Client: The target is the alkyl hydroperoxide reductase subunit C/thiol specific antioxidant domain-containing protein from Deinococcus soli.

Target sequence: MTTDRIATEIGLATRQVLIYSPWLKNKNVADAVRVAVAERGIRVYILSPQESIWDKASYFGSLALAGARLYTGTIDKGLISNPFLVIDNNRAIIGRQIGLSPNVYDPMLTRLSTNPAEVKRLVTWYAAALNKTNPIDMSAVVARMILDQRK

Starting minibinder: MNLKEFLKKIKDEKEALKTLKEILKEIENESKKEQKKYMKELFGNIPGLGDKDDKGGMLTVFEEGVKRLRKNAKTESEKEALEILEEIVERLSN

Predicted starting complex, target first:
């Protein structure tokens, strides 16, 4: 799946988007997420490992400001080996293309799944991970936006 | 004003918020054009904030943050963030 197709799928969300990724560096995907949460009222959750959530090239900070709900901490991946997003609890996009910059192309390893058992496993994992991680305070978001400008 | 000198003082998140408040106070009496220029210098390289146009641009995203916090701010930390965001939006307006 290309990043344009990922952005299109996010644009079709009607209720909720769950995002698990170390970062989000693609503008088209990030813009689709921002429009979903800020303009269409979609509930958007972003779960990212503590060591990567503030990557300077990532759109996570501005998405949090726009209304996305950021969670971080030490994440026990278990059998989860790839980034994924779940749309409306009925379909999932699985693979690295979700968070990669436009200069990195991995369409062979990024796929759409509508398999109910697979989607349910991802949703169940995500809910458990949210319970074991911490939401990011908005003051931390604001502070973090300026920390990387101190050079 | 030399933003680089202000930014060099920042060691952690607490100092970042304090420094941002100091910057906003330092520029409050400058022209709107200069205040907007400083906001673009501070935030223009951050993905999703530094876009050229207002579609997903700096003012729009900060306005969204203000709207969200106005609706939901309950803790002192959230109220502080709201005050900062409201001042940023004011500097970017016009």
């Amino acid at each position: 799946m290309t990043t344009d197709r990922i952005a299109t799928e996010i644009g079709l969300a009607t209720r909720q988007v769950l995002i698990y990724s170390p970062w989000l560096k693609n503008k088209n995907v990030a813009d689709a997420v921002r429009v979903a949460v800020a303009e269409r009222g979609i509930r958007v959750y972003i779960l990212s490992p503590q060591e990567s959530i503030w990557d300077k090239a990532s759109y996570f900070g501005s998405l949090a400001l726009a209304g996305a709900r950021l969670y971080t901490g030490t994440i026990d991946k278990g059998l989860i080996s790839n980034p994924f997003l779940v749309i409306d609890n009925n379909r999932a996009i699985i693979g690295r293309q979700i968070g990669l910059s436009p200069n990195v192309y991995d369409p062979m390893l990024t796929r759409l799944s509508t398999n109910p058992a697979e989607v349910k496993r991802l949703v169940t994992w995500y809910a458990a991970a949210l319970n074991k991680t911490n939401p990011i305070d908005m003051s931390a978001v604001v502070a973090r936006m300026i920390l990387d400008q101190r050079k | 004003m030399n933003l680089k000198e202000f930014l060099k003082k920042i060691k952690d998140e607490k100092e970042a918020l304090k420094t941002l408040k100091e910057i906003l106070k330092e520029i409050e009496n400058e022209s709107k054009k200069e205040q907007k220029k400083y906001m673009k210098e501070l935030f223009g390289n951050i993905p999703g904030l530094g876009d050229k146009d207002d579609k997903g641009g700096m003012l729009t995203v900060f306005e969204e943050g203000v709207k969200r916090l106005r609706k939901n701010a309950k803790t002192e930390s959230e109220k502080e963030a709201l005050e900062i965001l409201e001042e940023i939006v004011e500097r970017l307006s016009n």

Consultant: All structures and binding effects here are computed predictions, not laboratory measurements.

Client: How would you characterise the binding outcome of mutating the binder's leucine 42 to threonine?

Consultant: Predicted binding is greatly impaired. Leu42, in helix 3, rests against the target's Ile146. The variant has no reliable pose, but threonine is shorter and more polar, and probably covers that hydrophobic side chain poorly.

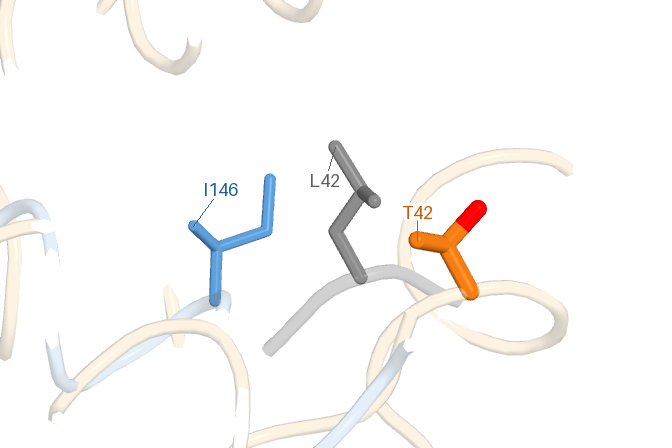
Leucine 42 to threonine beside the target's Ile146, overlaid on the earlier pose, with the old side chain gray, the new one orange and target residues blue. The close-ups each come from a single predicted structure, whose polar contacts are dashed; the description keeps to bonds found in a majority of the models.

Client: How do isoleucine 46 to tyrosine and alanine 81 to asparagine together affect the bound state?

Consultant: It is predicted to be destabilised. Tyr46 keeps this loop position's contact with the target's Met145 and adds a hydrogen bond to the backbone of target Gly61. In helix 5, however, Asn81 loses alanine's contact with target Met138, and the binder's Ser77 loses its hydrogen bonds to target Asp137 and Ser139. Those losses may outweigh the new bond, though neither mutation can be blamed alone.

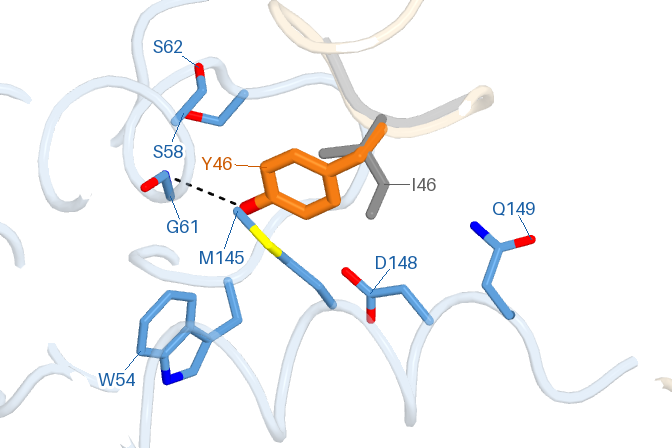
Isoleucine 46 to tyrosine, with target residues including Gly61 and Met145.

Client: If proline 47 were mutated to leucine, would binding suffer?

Consultant: Yes, severely, according to the prediction. Pro47 lies against the target's Ala57, Ser58 and Tyr59, and its backbone hydrogen-bonds to target Ser62. With leucine, no dependable pose emerges. Proline's ring restricts the backbone, so it may hold this loop in a shape that fits.

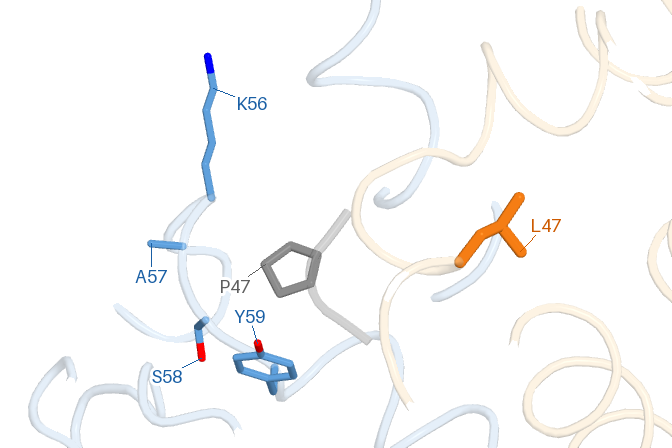
Proline 47 to leucine, overlaid on the earlier pose, with the target's Lys56, Ala57, Ser58 and Tyr59.

Client: Does leucine 49 to arginine impair binding?

Consultant: Yes, predicted binding is much weaker. Leu49, in the same loop, contacts the target's Ser62 and Met145. Arginine leaves both and sits against target Arg34, bringing two positive charges together, while the binder's Pro47 loses part of its footing. Repulsion and lost hydrophobic contact probably both contribute.

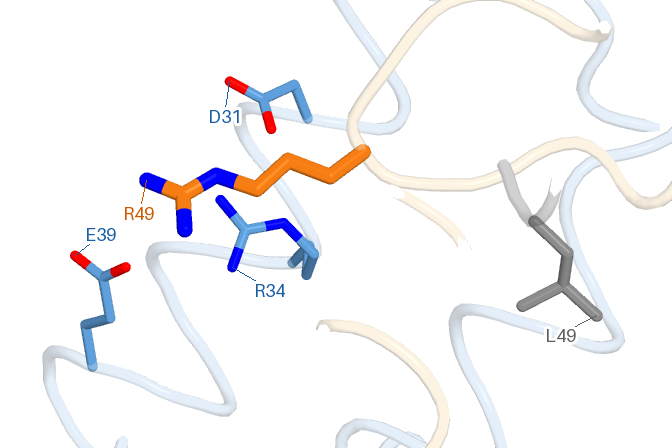
Leucine 49 to arginine, with the old binder overlaid on the new pose, near the target's Asp31, Arg34 and Glu39.

Client: Assume leucine 42 to histidine is introduced. Is binding predicted to drop?

Consultant: Yes, it is predicted to drop. The binder shifts, and His42 trades leucine's contact with target Ile146 for a backbone hydrogen bond to target Lys151. New salt bridges form, but the binder's Ile10, Glu13 and Leu17 lose contacts. As with threonine, a more polar residue seems a poor substitute here.

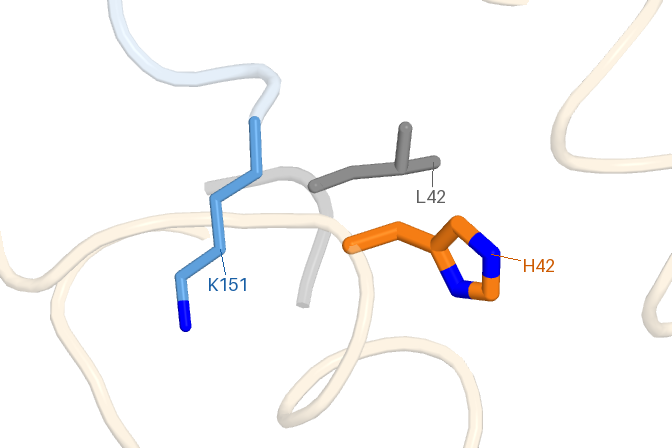
Leucine 42 to histidine, with the old binder overlaid on the new pose, beside the target's Lys151.

Client: What is the binding outcome of glutamate 78 to aspartate?

Consultant: Predicted binding improves, and this variant becomes the best design so far. Glu78, in helix 5, has no lasting target contact. Asp78 sits near the target's Asp137, a like charge, and the binder's Leu85 loses contact with target Val142. These contacts don't explain the gain.

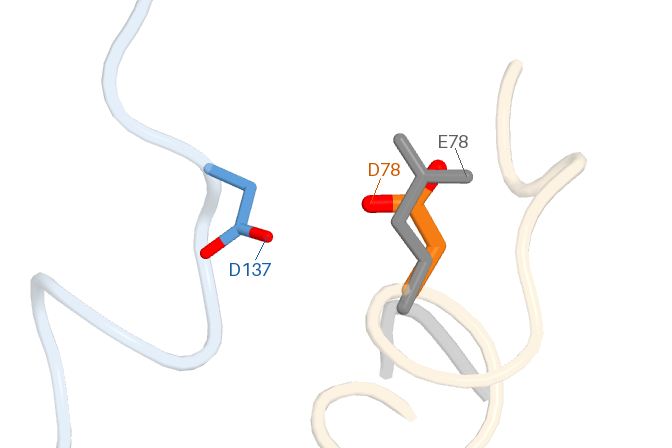
Glutamate 78 to aspartate, near the target's Asp137.

Client: With Asp78 carried forward, what is the impact of lysine 52 to glutamate on the bound state?

Consultant: It is essentially unaltered in the prediction. Neither side chain at this loop position engages the target consistently, which may be why reversing the charge matters so little. Lys52 stays.

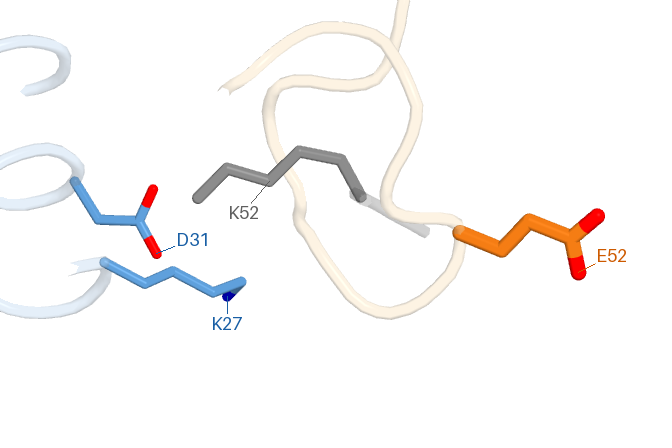
Lysine 52 to glutamate, with the target's Lys27 and Asp31.

Client: Would binding suffer with leucine 7 to tyrosine and glycine 48 to proline?

Consultant: Yes, it is expected to suffer greatly. Leu7, in helix 1, touches the target's Gln149, whereas tyrosine finds no stable partner. Position 48 only grazes the target either way. The pose shifts, and the binder loses Ile10's hydrogen bond to target Arg150 and Ala16's contacts with target Ala143 and Ile146. The bulky ring, the stiffened loop or both could be responsible.

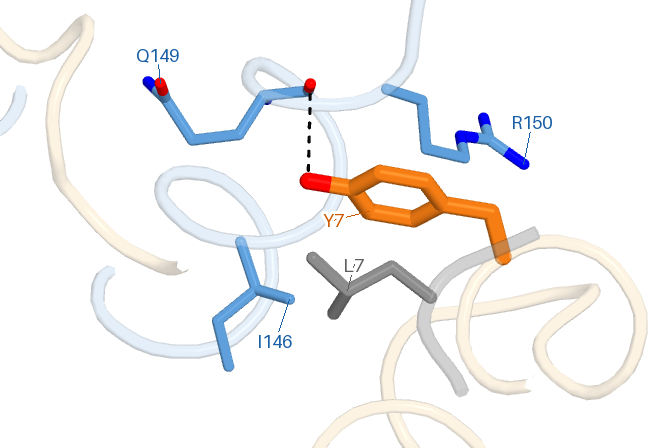
Leucine 7 to tyrosine, with the target's Ile146, Gln149 and Arg150.

Client: Is binding impaired by lysine 11 to valine?

Consultant: No, predicted binding is left about intact. Lys11, in a loop, brushes the target's Leu147 and Arg150, and valine brushes only Arg150. Such marginal contact apparently contributes little, and the mutation is not kept.

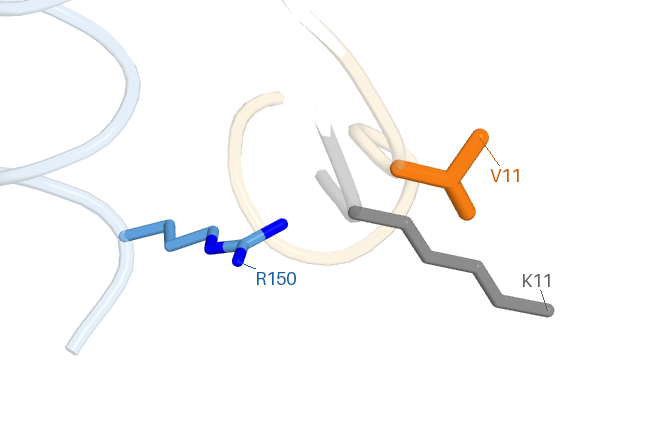
Lysine 11 to valine, beside the target's Arg150.

Client: Suppose alanine 16 to methionine and serine 77 to asparagine are introduced. Does predicted binding drop?

Consultant: Yes, sharply. Ala16, in helix 2, nestles against the target's Ala143, Ile146 and Leu147; methionine reaches target Arg144 but loses Ile146. Asn77 gives up serine's hydrogen bonds to target Asp137 and Ser139, and the binder's Leu7, Ile10 and Phe43 also lose contacts. Both sites may need small side chains, but their effects can't be separated.

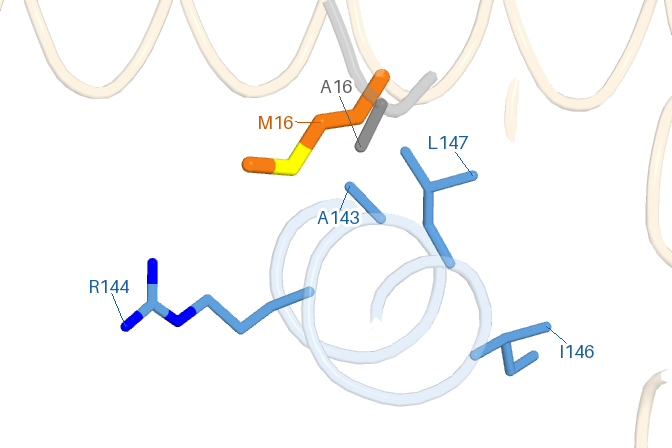
Alanine 16 to methionine, with the target's Ala143, Arg144, Ile146 and Leu147.

Client: How would you characterise binding with alanine 16 to leucine and alanine 81 to leucine?

Consultant: It is predicted to be greatly impaired. Leu16 touches the target's Ser139 and Ala143 but loses Ile146 and Leu147. Leu81 keeps alanine's partners, target Met138 and Ser139, while the binder's Leu17 parts from target Val142 and Ala143. Added bulk at either position may prop the helices apart.

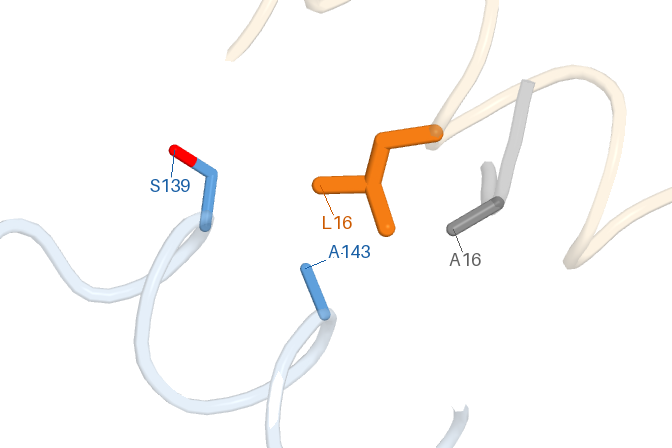
Alanine 16 to leucine, with the old binder overlaid on the new pose, beside the target's Ser139 and Ala143.

Client: What do lysine 11 to glutamate and arginine 68 to tyrosine do to the bound state?

Consultant: They are predicted to stabilise it, making this the best design so far. Arg68, in helix 4, hydrogen-bonds to the backbone of target Gly67 but lies near the like-charged target Arg69. Tyrosine gives up that bond, removes the repulsion and lies against both Gly67 and target Met138. Glu11 only skims target Arg150, though its charge is now complementary. The contacts suggest tyrosine matters more, but no variant isolates it.

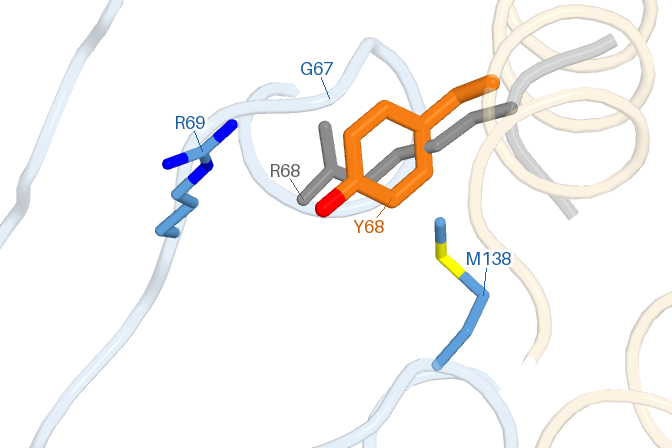
Arginine 68 to tyrosine, with the target's Gly67, Arg69 and Met138.

Client: Keeping both of those, would binding suffer from glutamate 87 to isoleucine?

Consultant: No, it is predicted to hold steady. Neither residue at this helix 5 position makes sustained contact with the target, so the added hydrophobic surface probably has nothing to cover. Glu87 stays.

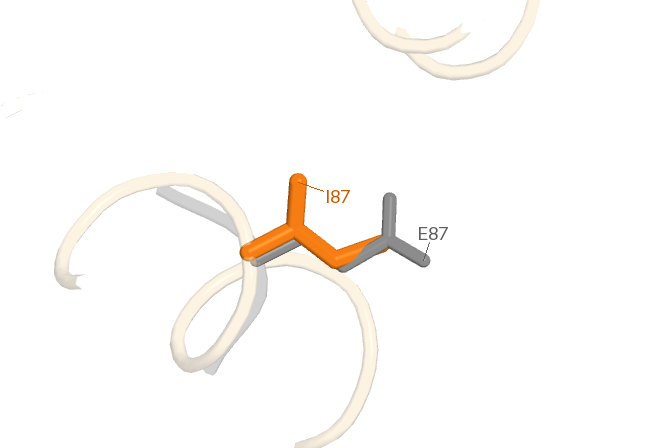
Glutamate 87 to isoleucine, with no target residue near enough to draw.

Client: Does glycine 65 to alanine impair binding?

Consultant: Yes, predicted binding is severely impaired. The binder's Gly65, in helix 4, forms a backbone-to-backbone hydrogen bond with the target's Leu65. With alanine that bond is gone and the binder adopts a different pose, placing Ala65 against target Val142. The backbones probably approach too closely to admit even a methyl group.

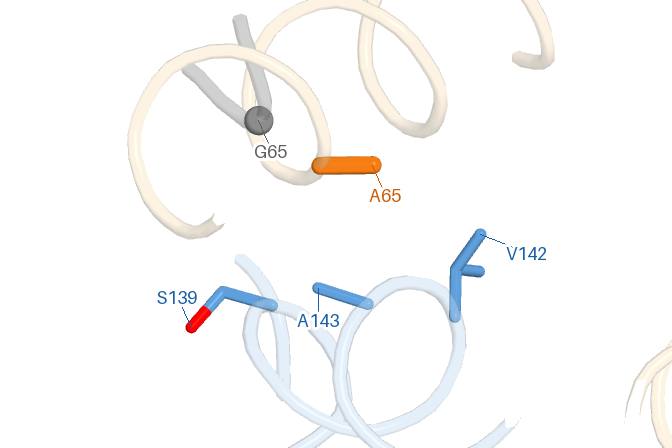
Glycine 65 to alanine, with the old binder overlaid on the new pose, near the target's Ser139, Val142 and Ala143.

Client: Assume isoleucine 10 to valine is introduced. Is binding predicted to drop?

Consultant: No, it is predicted to stay about level. Valine preserves this loop position's contact with target Leu147 and its backbone hydrogen bond to target Arg150, so the slightly smaller hydrophobic side chain seems sufficient. The best design so far retains Ile10.

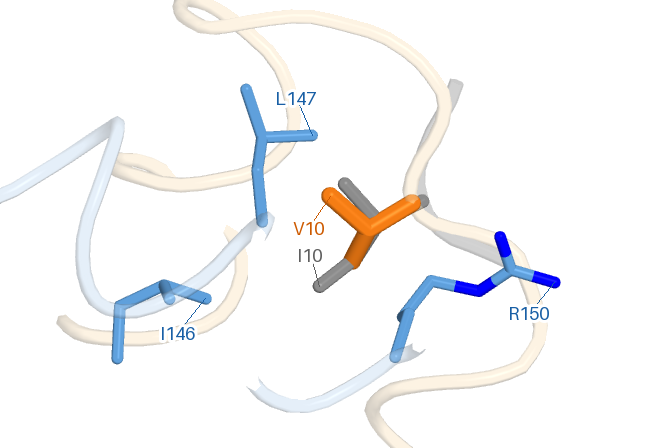
Isoleucine 10 to valine, with the target's Ile146, Leu147 and Arg150.

Client: What is the binding outcome of isoleucine 10 to valine combined with asparagine 45 to aspartate?

Consultant: Predicted binding is far weaker, with no trustworthy pose. Valine alone is tolerated, which points to Asp45 or the combination. Asn45, in a loop, only grazes the target's Gln149, so its contacts don't explain the loss; a new charge might disturb the loop.

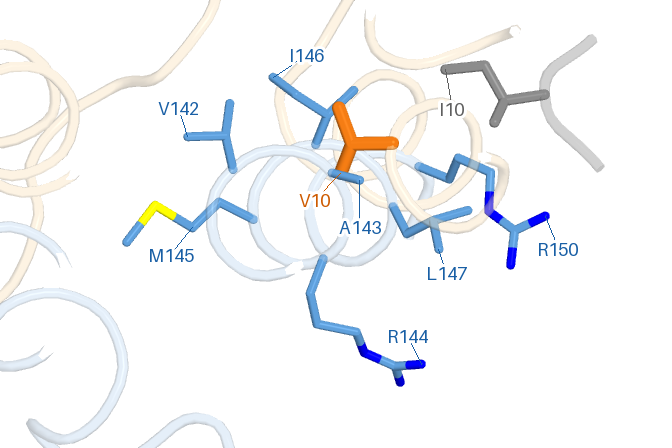
Isoleucine 10 to valine, overlaid on the earlier pose, with the target's stretch from Val142 to Leu147 and its Arg150.

Client: Which design is best overall?

Consultant: The one combining glutamate 78 to aspartate, lysine 11 to glutamate and arginine 68 to tyrosine. Its predicted binding is far better than the starting design's, and its interface is modelled with confidence.

Final sequence: MNLKEFLKKIEDEKEALKTLKEILKEIENESKKEQKKYMKELFGNIPGLGDKDDKGGMLTVFEEGVKYLRKNAKTESDKEALEILEEIVERLSN

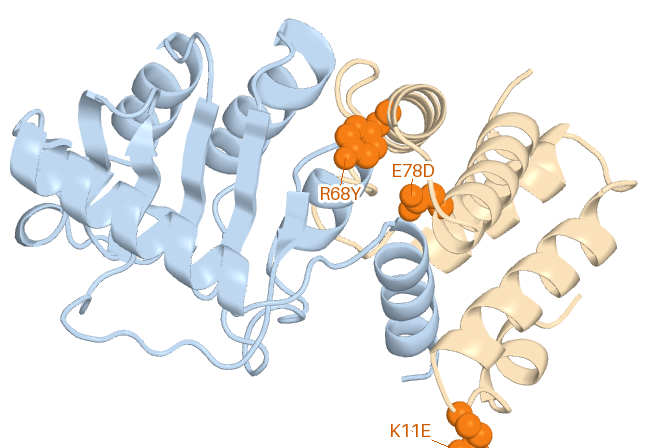
The final complex, with the target pale blue, the binder pale orange and side chains that differ from the start as orange spheres.

Client: What does this target want from a binder?

Consultant: The predictions favor hydrophobic cover along the target helix running from Met138 to Arg150, supplied by the binder's Leu7, Ile10, Leu17, Leu20, Phe43, Ile46, Leu49 and Leu69. Valine also serves at 10. Leucine is preferred at 42, although it has no steady target contact in the final model.

Against the target's stretch from Lys56 to Gly67, they favor proline at binder position 47, glycine at 65 and, tentatively, an uncharged aromatic at 68. The binder's Glu64 pairs with target Arg34, and its Ser77 hydrogen-bonds to target Asp137 and Ser139. Aspartate is favored at 78 for unclear reasons, while 11, 52 and 87 tolerate the substitutions tried.

The predictions argue against polar replacements at 42, positive charge at 49 and any side chain at 65. On the less certain evidence of paired mutations, they also disfavor aspartate at 45 and anything larger than alanine at 16 and 81.